Swapping residues in a nanobody against an ASCH domain protein

The target is an ASCH domain-containing protein from Actinomycetes: MTFDSQKPPQSAVRVMHLRRPYLDLVASGAKTVEVRVTYPNRRDLAPGQLIRFQAEGAHVLTRVTRVSRYASFEEMLDHEDVAAISGVPESREELLTAIRSIYDETKESLGVITLEVHVVTSES

The starting design is a nanobody (VHH): QVQLVETGGGLVQAGGSLRLSCAASGNLSNIRFMGWFRQAPGKQRELVAAITSSGLTNYADSVKGRFTISRDNTKGSVYLQMNSLKPEDTAVYYCAAYKLTSGGLLYSYWGRGTQVTVSS

Predicted complex (target, then binder):
Amino acid sequence: MTFDSQKPPQSAVRVMHLRRPYLDLVASGAKTVEVRVTYPNRRDLAPGQLIRFQAEGAHVLTRVTRVSRYASFEEMLDHEDVAAISGVPESREELLTAIRSIYDETKESLGVITLEVHVVTSES
Amino acid sequence: QVQLVETGGGLVQAGGSLRLSCAASGNLSNIRFMGWFRQAPGKQRELVAAITSSGLTNYADSVKGRFTISRDNTKGSVYLQMNSLKPEDTAVYYCAAYKLTSGGLLYSYWGRGTQVTVSS
Repeated sequence: MTFDSQKPPQSAVRVMHLRRPYLDLVASGAKTVEVRVTYPNRRDLAPGQLIRFQAEGAHVLTRVTRVSRYASFEEMLDHEDVAAISGVPESREELLTAIRSIYDETKESLGVITLEVHVVTSES
Repeated sequence: QVQLVETGGGLVQAGGSLRLSCAASGNLSNIRFMGWFRQAPGKQRELVAAITSSGLTNYADSVKGRFTISRDNTKGSVYLQMNSLKPEDTAVYYCAAYKLTSGGLLYSYWGRGTQVTVSS
């Protein structure tokens, strides 16, 4: 049977958790790049992926436009815009400190992945 | 603990102006930025403007050129000057302070909000 693509299947939606202060920045459009460590289940992330970021009482649907990988947070910050990650124009050093307060050295050693995302709205 | 109180909301005709004020009190150490969010009925809360402790600013595209955020470092007050108001600016406006704790966790503190209604 030839699969007919007249009504293609909806893209799978991957759920990722964010603490509410960061989710609000994504939903507002201020934060467009999410930083994670590269757990094995994240190695298949690719542009076009739908991601629903969730916190208690809130969610935002996004589409990945770029996936990038780095060996460390320092290498990542050589290539990424600090304001896009943090949602505000803070310094590289401030952002690095904040990220390393979330992920210790063991987690950082897994590798770093960045997801550039844009908010999906019903009218876009 | 941070307490935030907004003032300055109200009803205004399209094309008009309003100035929102946010007074902060409590433990104001280590605030990374303060800002204004807004939420209209049936919509997600969105960032309108933010200002860092060093005075750097960020604006939503929908308000650039019309809104100006400012800070009085002496009083710890934050202001939003809203010019050329449009009906789509109608929302509850919330002042927020984002604070980074010693454990590296980001917390947000919120005021109760002030209603802004822009009539055509």

The site combines two parts of the target. One runs from R19 to A30 and includes the helical residues P21, Y22 and L25. The other contains a loop with V88, P89 and E90, followed by a helix bearing E94, A98, S101 and I102. At the start, the binder's CDR3 lies against P21, Y22 and L25, while CDR1 and CDR2 meet the loop and E94.

All structures here are predicted, and the binding outcomes are computed from them rather than measured. Numbering is sequential along each chain, not by an antibody scheme. Each step is compared with the working design, the best one so far.

The first step makes the binder swaps T57V, Y98V and S108I, and is predicted to weaken binding. In the starting design, Y98 in CDR3 hydrogen-bonds to the backbone of target P21 and rests against P21 and L25. S108 also meets P21, while T57 in CDR2 only grazes target P89. The variant has no reliable pose, so its contacts cannot be read. Valine lacks tyrosine's reach and hydroxyl, a plausible cost, though any of the swaps could contribute.

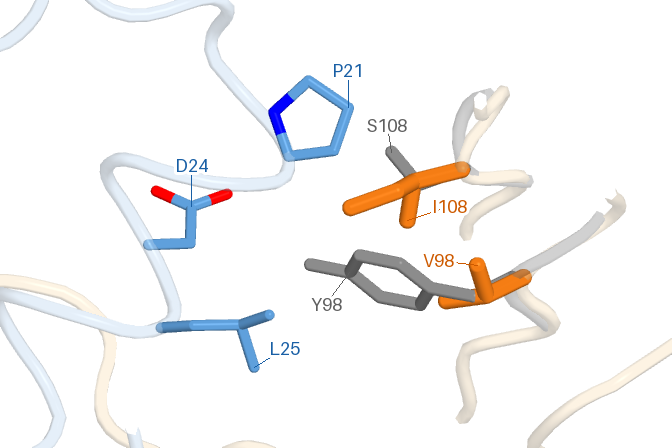
Y98V and S108I laid onto the earlier pose near target P21, D24 and L25, with old side chains gray, new ones orange and target residues blue. These views use one predicted model apiece and draw its polar contacts as dashes; the discussion ignores those that don't recur across predictions.

Next come T57Y, Y98F and S108K, which are also predicted to weaken binding. Phenylalanine keeps the ring at binder position 98 but cannot make the side-chain hydrogen bond, and lysine brings a long, charged chain to where serine met target P21. The pose is again uncertain, and the effects cannot be separated.

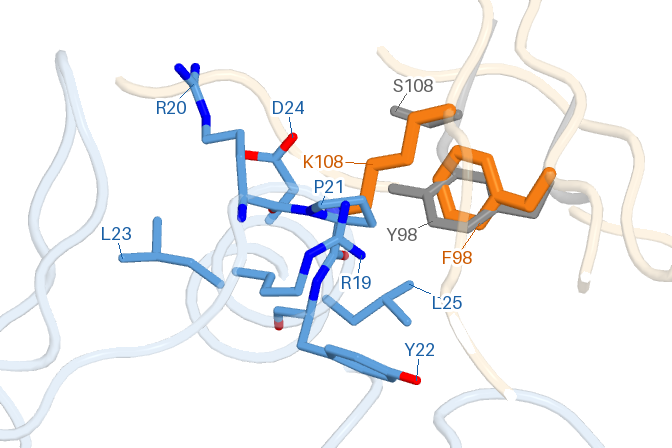
Y98F and S108K laid onto the earlier pose beside target R19 through L25.

Pairing Y98T with L105Y gives weaker predicted binding and no dependable pose. Binder L105 has no consistent target contact to lose, which points suspicion at position 98. Threonine has a hydroxyl, but it is probably too short to reach the target's P21 backbone as tyrosine does. The starting sequence remains the working design.

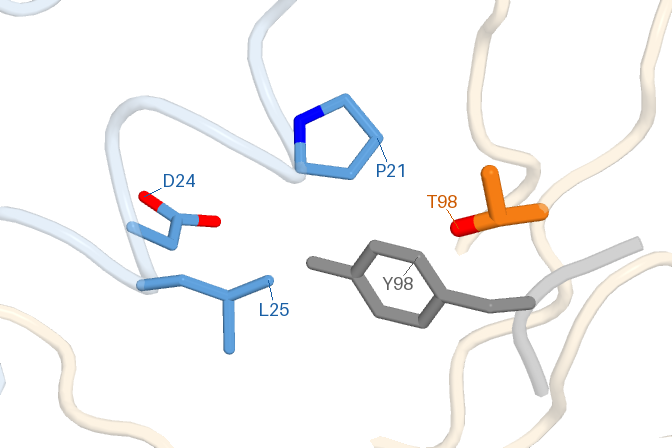
Y98T near target P21, D24 and L25.

The single swap L100R in CDR3 is predicted to strengthen binding. The leucine has no stable contact, whereas arginine forms a salt bridge with target E90, hydrogen-bonds to Y22 and lies against A98. Its long chain and positive tip appear well suited to reaching this acidic loop residue. Elsewhere, binder F37 gains contact with target S28, binder R32 gives up its own salt bridge to E90, and binder L56 loosens from P89. L100R joins the working design.

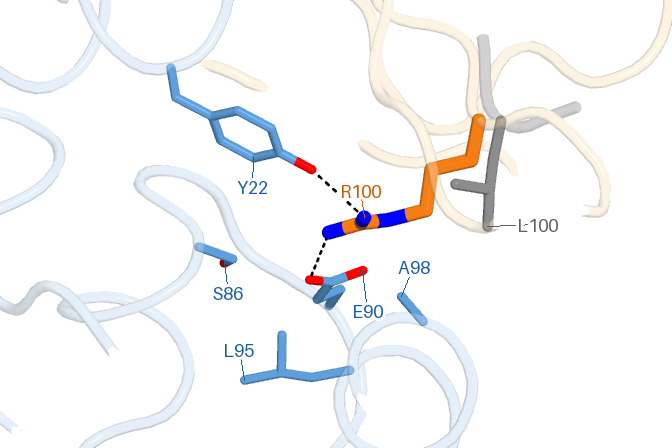
L100R among target Y22, S86, E90, L95 and A98.

With R32F, L56R and L105I, binding is predicted to strengthen greatly. In CDR1, F32 trades the arginine's salt bridge with target E94 for packing against V88 and E90. In CDR2, R56 packs against target P89 and hydrogen-bonds to its backbone, where leucine made only glancing contact. Binder I105 keeps the contact that L105 now has with target R19 and adds I102.

The binder's T52 also gains contact with target V88, its N58 bonds to the G87 backbone, and its S102 backbone bonds to target S101, although R100 loses its bond to Y22. A closer fit along the target's loop may explain the gain, but no one swap can claim it. All three are carried forward.

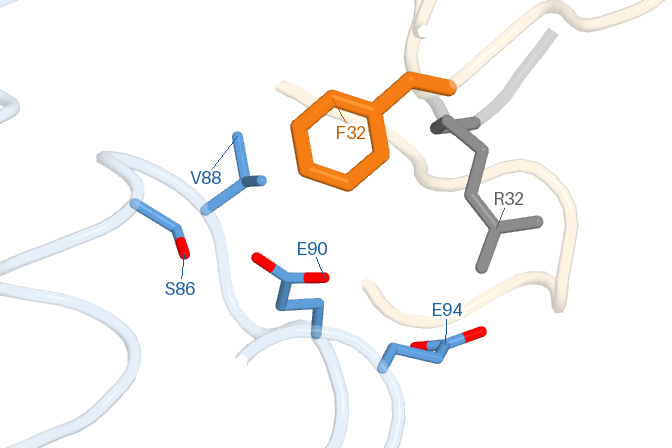
R32F beside target S86, V88, E90 and E94.

The combination F33Y, I105V and L106I is predicted to weaken binding sharply. Y33 still meets target V88, but the shorter V105 no longer reaches target I102. I106 touches R19, P21 and Y22, yet lacks the hydrogen bonds that the L106 backbone makes to R19 and Y22. Branching close to the backbone may disturb the shape of CDR3. Binder F32, T52 and N58 each lose a contact with the target's loop as well, so the set is dropped.

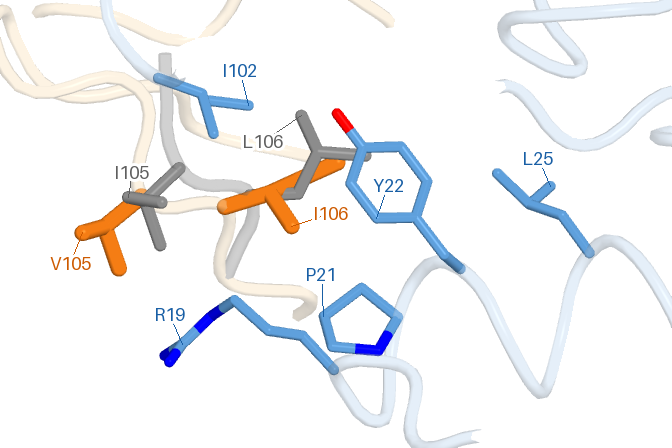
L106I and I105V near target R19, P21, Y22, L25 and I102.

Making R56G, S102K and G103R leaves predicted binding about the same. Glycine gives up the hydrogen bond and most of the contact with target P89. Binder K102 keeps the backbone bond to target S101, which needs no particular side chain, and R103 only skims target A98, S101 and I102, as glycine does. The contacts do not explain why losing R56 carries no apparent cost. The working design stays as it is.

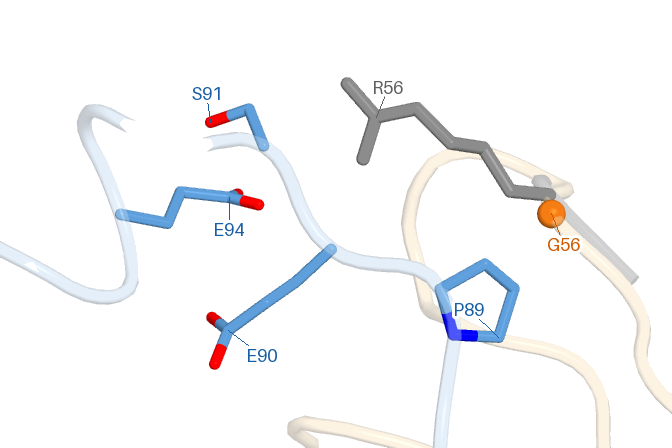
R56G beside target P89, E90, S91 and E94.

The CDR3 swaps S102T, Y107K and S108F are predicted to weaken binding a great deal, and no convincing pose emerges. In the working design, binder Y107 only brushes target R19 and P21, while S108 sits against P21. A bulky ring may not fit in the serine's place, and a lysine near R19 could be repelled, but neither idea is tested alone.

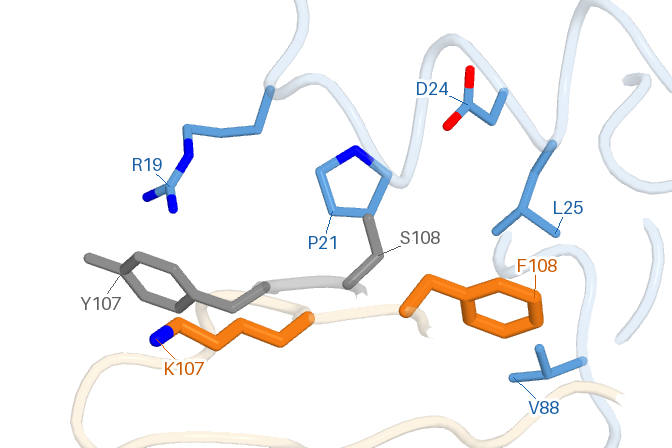
S108F and Y107K with target R19, P21, D24, L25 and V88.

Much weaker binding is also predicted for T52R, Y107F and S108Y. Binder T52 nestles against target V88 and P89, a nonpolar surface that may have little room for arginine. Position 108 again receives a large ring, while 107 loses only a hydroxyl. Without a reliable pose, crowding at 52 or 108 remains an inference.

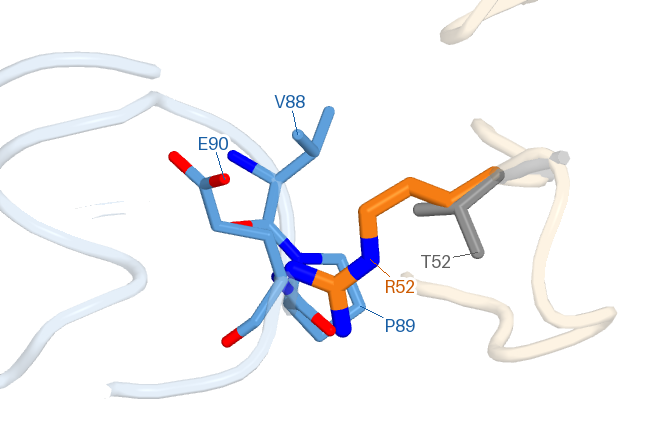
T52R laid onto the earlier pose beside target V88, P89 and E90.

On its own, Y98L is predicted to weaken binding severely. Leucine is hydrophobic, but it offers neither the flat ring that covers target P21 and L25 nor the hydroxyl that can bond to the P21 backbone, and the model no longer settles on a pose. This isolates binder Y98 as important and fits the earlier losses involving valine, phenylalanine and threonine.

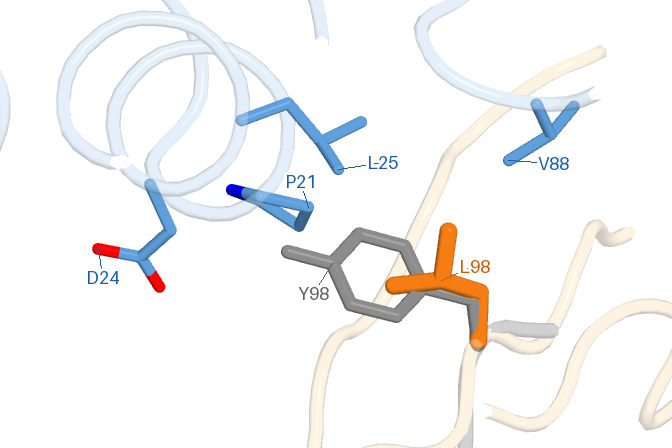
Y98L near target P21, D24, L25 and V88.

Another single swap, F33L, brings a large predicted weakening and leaves the pose unresolved. Binder F33 packs against target V88. Since leucine is also nonpolar, the size or shape of the ring seems to matter, either for that contact or for supporting the neighboring binder loops.

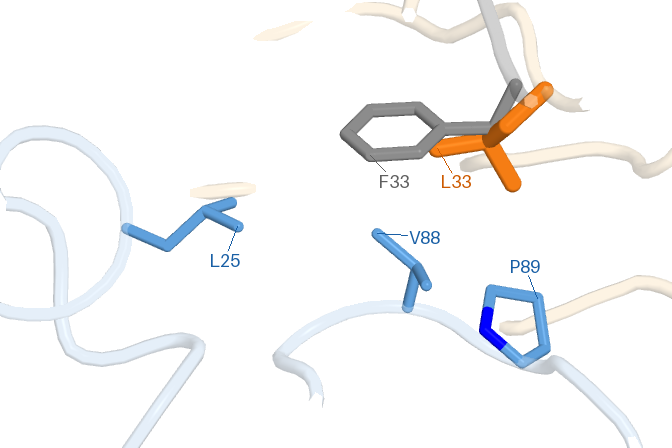
F33L near target L25, V88 and P89.

Combining F33L with Y107F is likewise predicted to weaken binding greatly, with no trustworthy pose. Removing the hydroxyl from binder Y107, at the fringe of target R19 and P21, does not make up for the lost ring. F33L is enough to cause such a loss, so little is learned about 107.

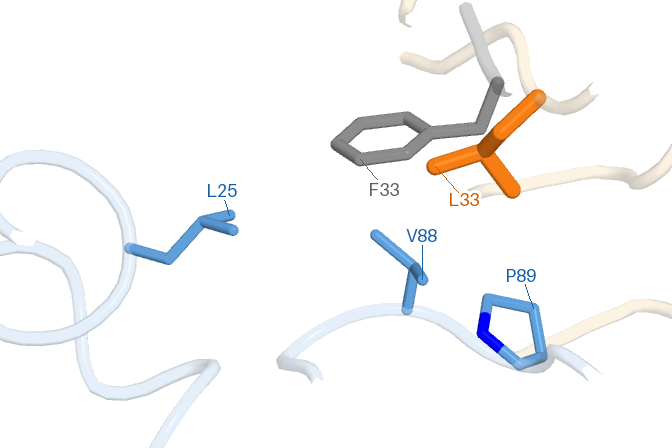
F33L, from the variant that also carries Y107F, with target L25, V88 and P89.

For F33G with I105L, the prediction is again far weaker binding and an uncertain pose. Glycine removes the side chain that meets target V88, and leucine reshapes the one that meets R19 and I102. The earlier design with L105 did hold a pose, making position 33 the likelier cause.

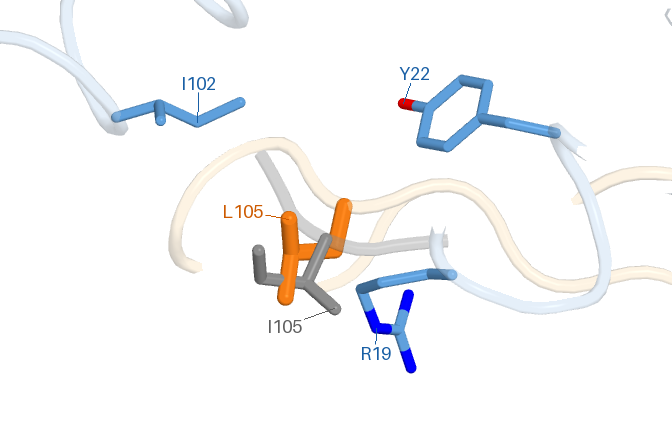
I105L near target R19, Y22 and I102.

The swaps F32Y, T57I and R100L are predicted to weaken binding substantially. Y32 gains a hydrogen bond to target E90 but leaves V88, and I57 hardly touches P89, just like threonine. L100 loses the salt bridge to E90 and merely brushes target Y22 and A98. Binder F37 and L106 add some packing, but hydrogen bonds from binder N58, S102 and L106 disappear. Undoing the helpful L100R probably accounts for part of the loss, and the set is not kept.

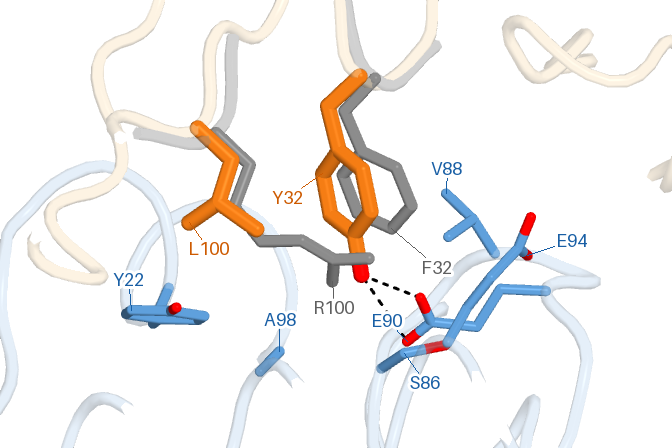
F32Y and R100L among target Y22, S86, V88, E90, E94 and A98.

Together, T57I and I105W are predicted to strengthen binding. I57 stays at the margin of target P89, while W105 keeps the contacts with target R19 and I102 and adds Y22. The broad indole ring can span all three, which makes it the likelier contributor, though it is not tested alone. The gain comes despite binder T52 leaving P89 and the loss of the hydrogen bonds from binder N58 and S102. Both swaps are kept.

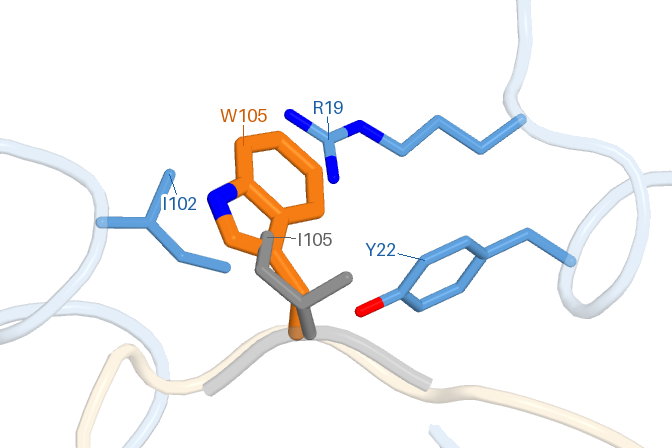
I105W against target R19, Y22 and I102.

The best design overall carries R32F, L56R, T57I, L100R and I105W. It has a confidently modelled interface and is predicted to bind far more strongly than the start: QVQLVETGGGLVQAGGSLRLSCAASGNLSNIFFMGWFRQAPGKQRELVAAITSSGRINYADSVKGRFTISRDNTKGSVYLQMNSLKPEDTAVYYCAAYKRTSGGWLYSYWGRGTQVTVSS

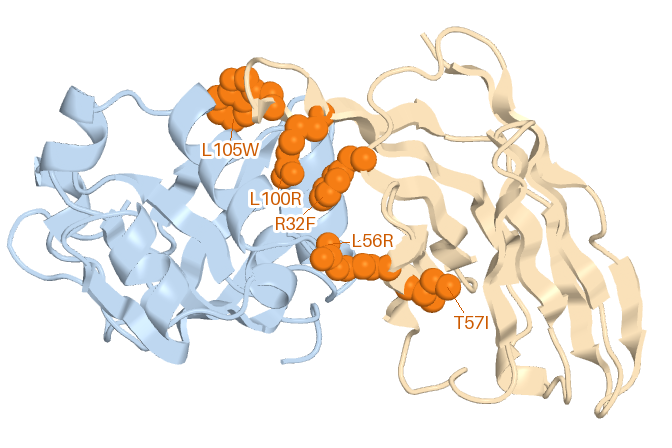
The whole final complex, with the target pale blue, the binder pale orange and the side chains that differ from the start shown as orange spheres.

Against this target, the predictions favor aromatic packing supported by a few well-placed polar bonds. The best-supported binder choices, each backed by a single swap, are tyrosine at 98 for target P21 and L25, phenylalanine at 33 for V88, and arginine at 100 for E90. Grouped swaps also favor phenylalanine at 32 against V88 and E90, tryptophan at 105 across R19, Y22 and I102, and leucine at 106, whose backbone bonds to Y22. Binder R56 ends up packing on target P89 and S91 and forming a salt bridge with E94, though a variant without it fared about as well.

The predictions argue most firmly against replacing the rings at binder positions 33 and 98 with smaller aliphatic side chains, and they disfavor giving up the arginine at 100. More tentatively, they favor keeping 52 and 108 small, since every variant that enlarged either one lost its pose, although always alongside other swaps.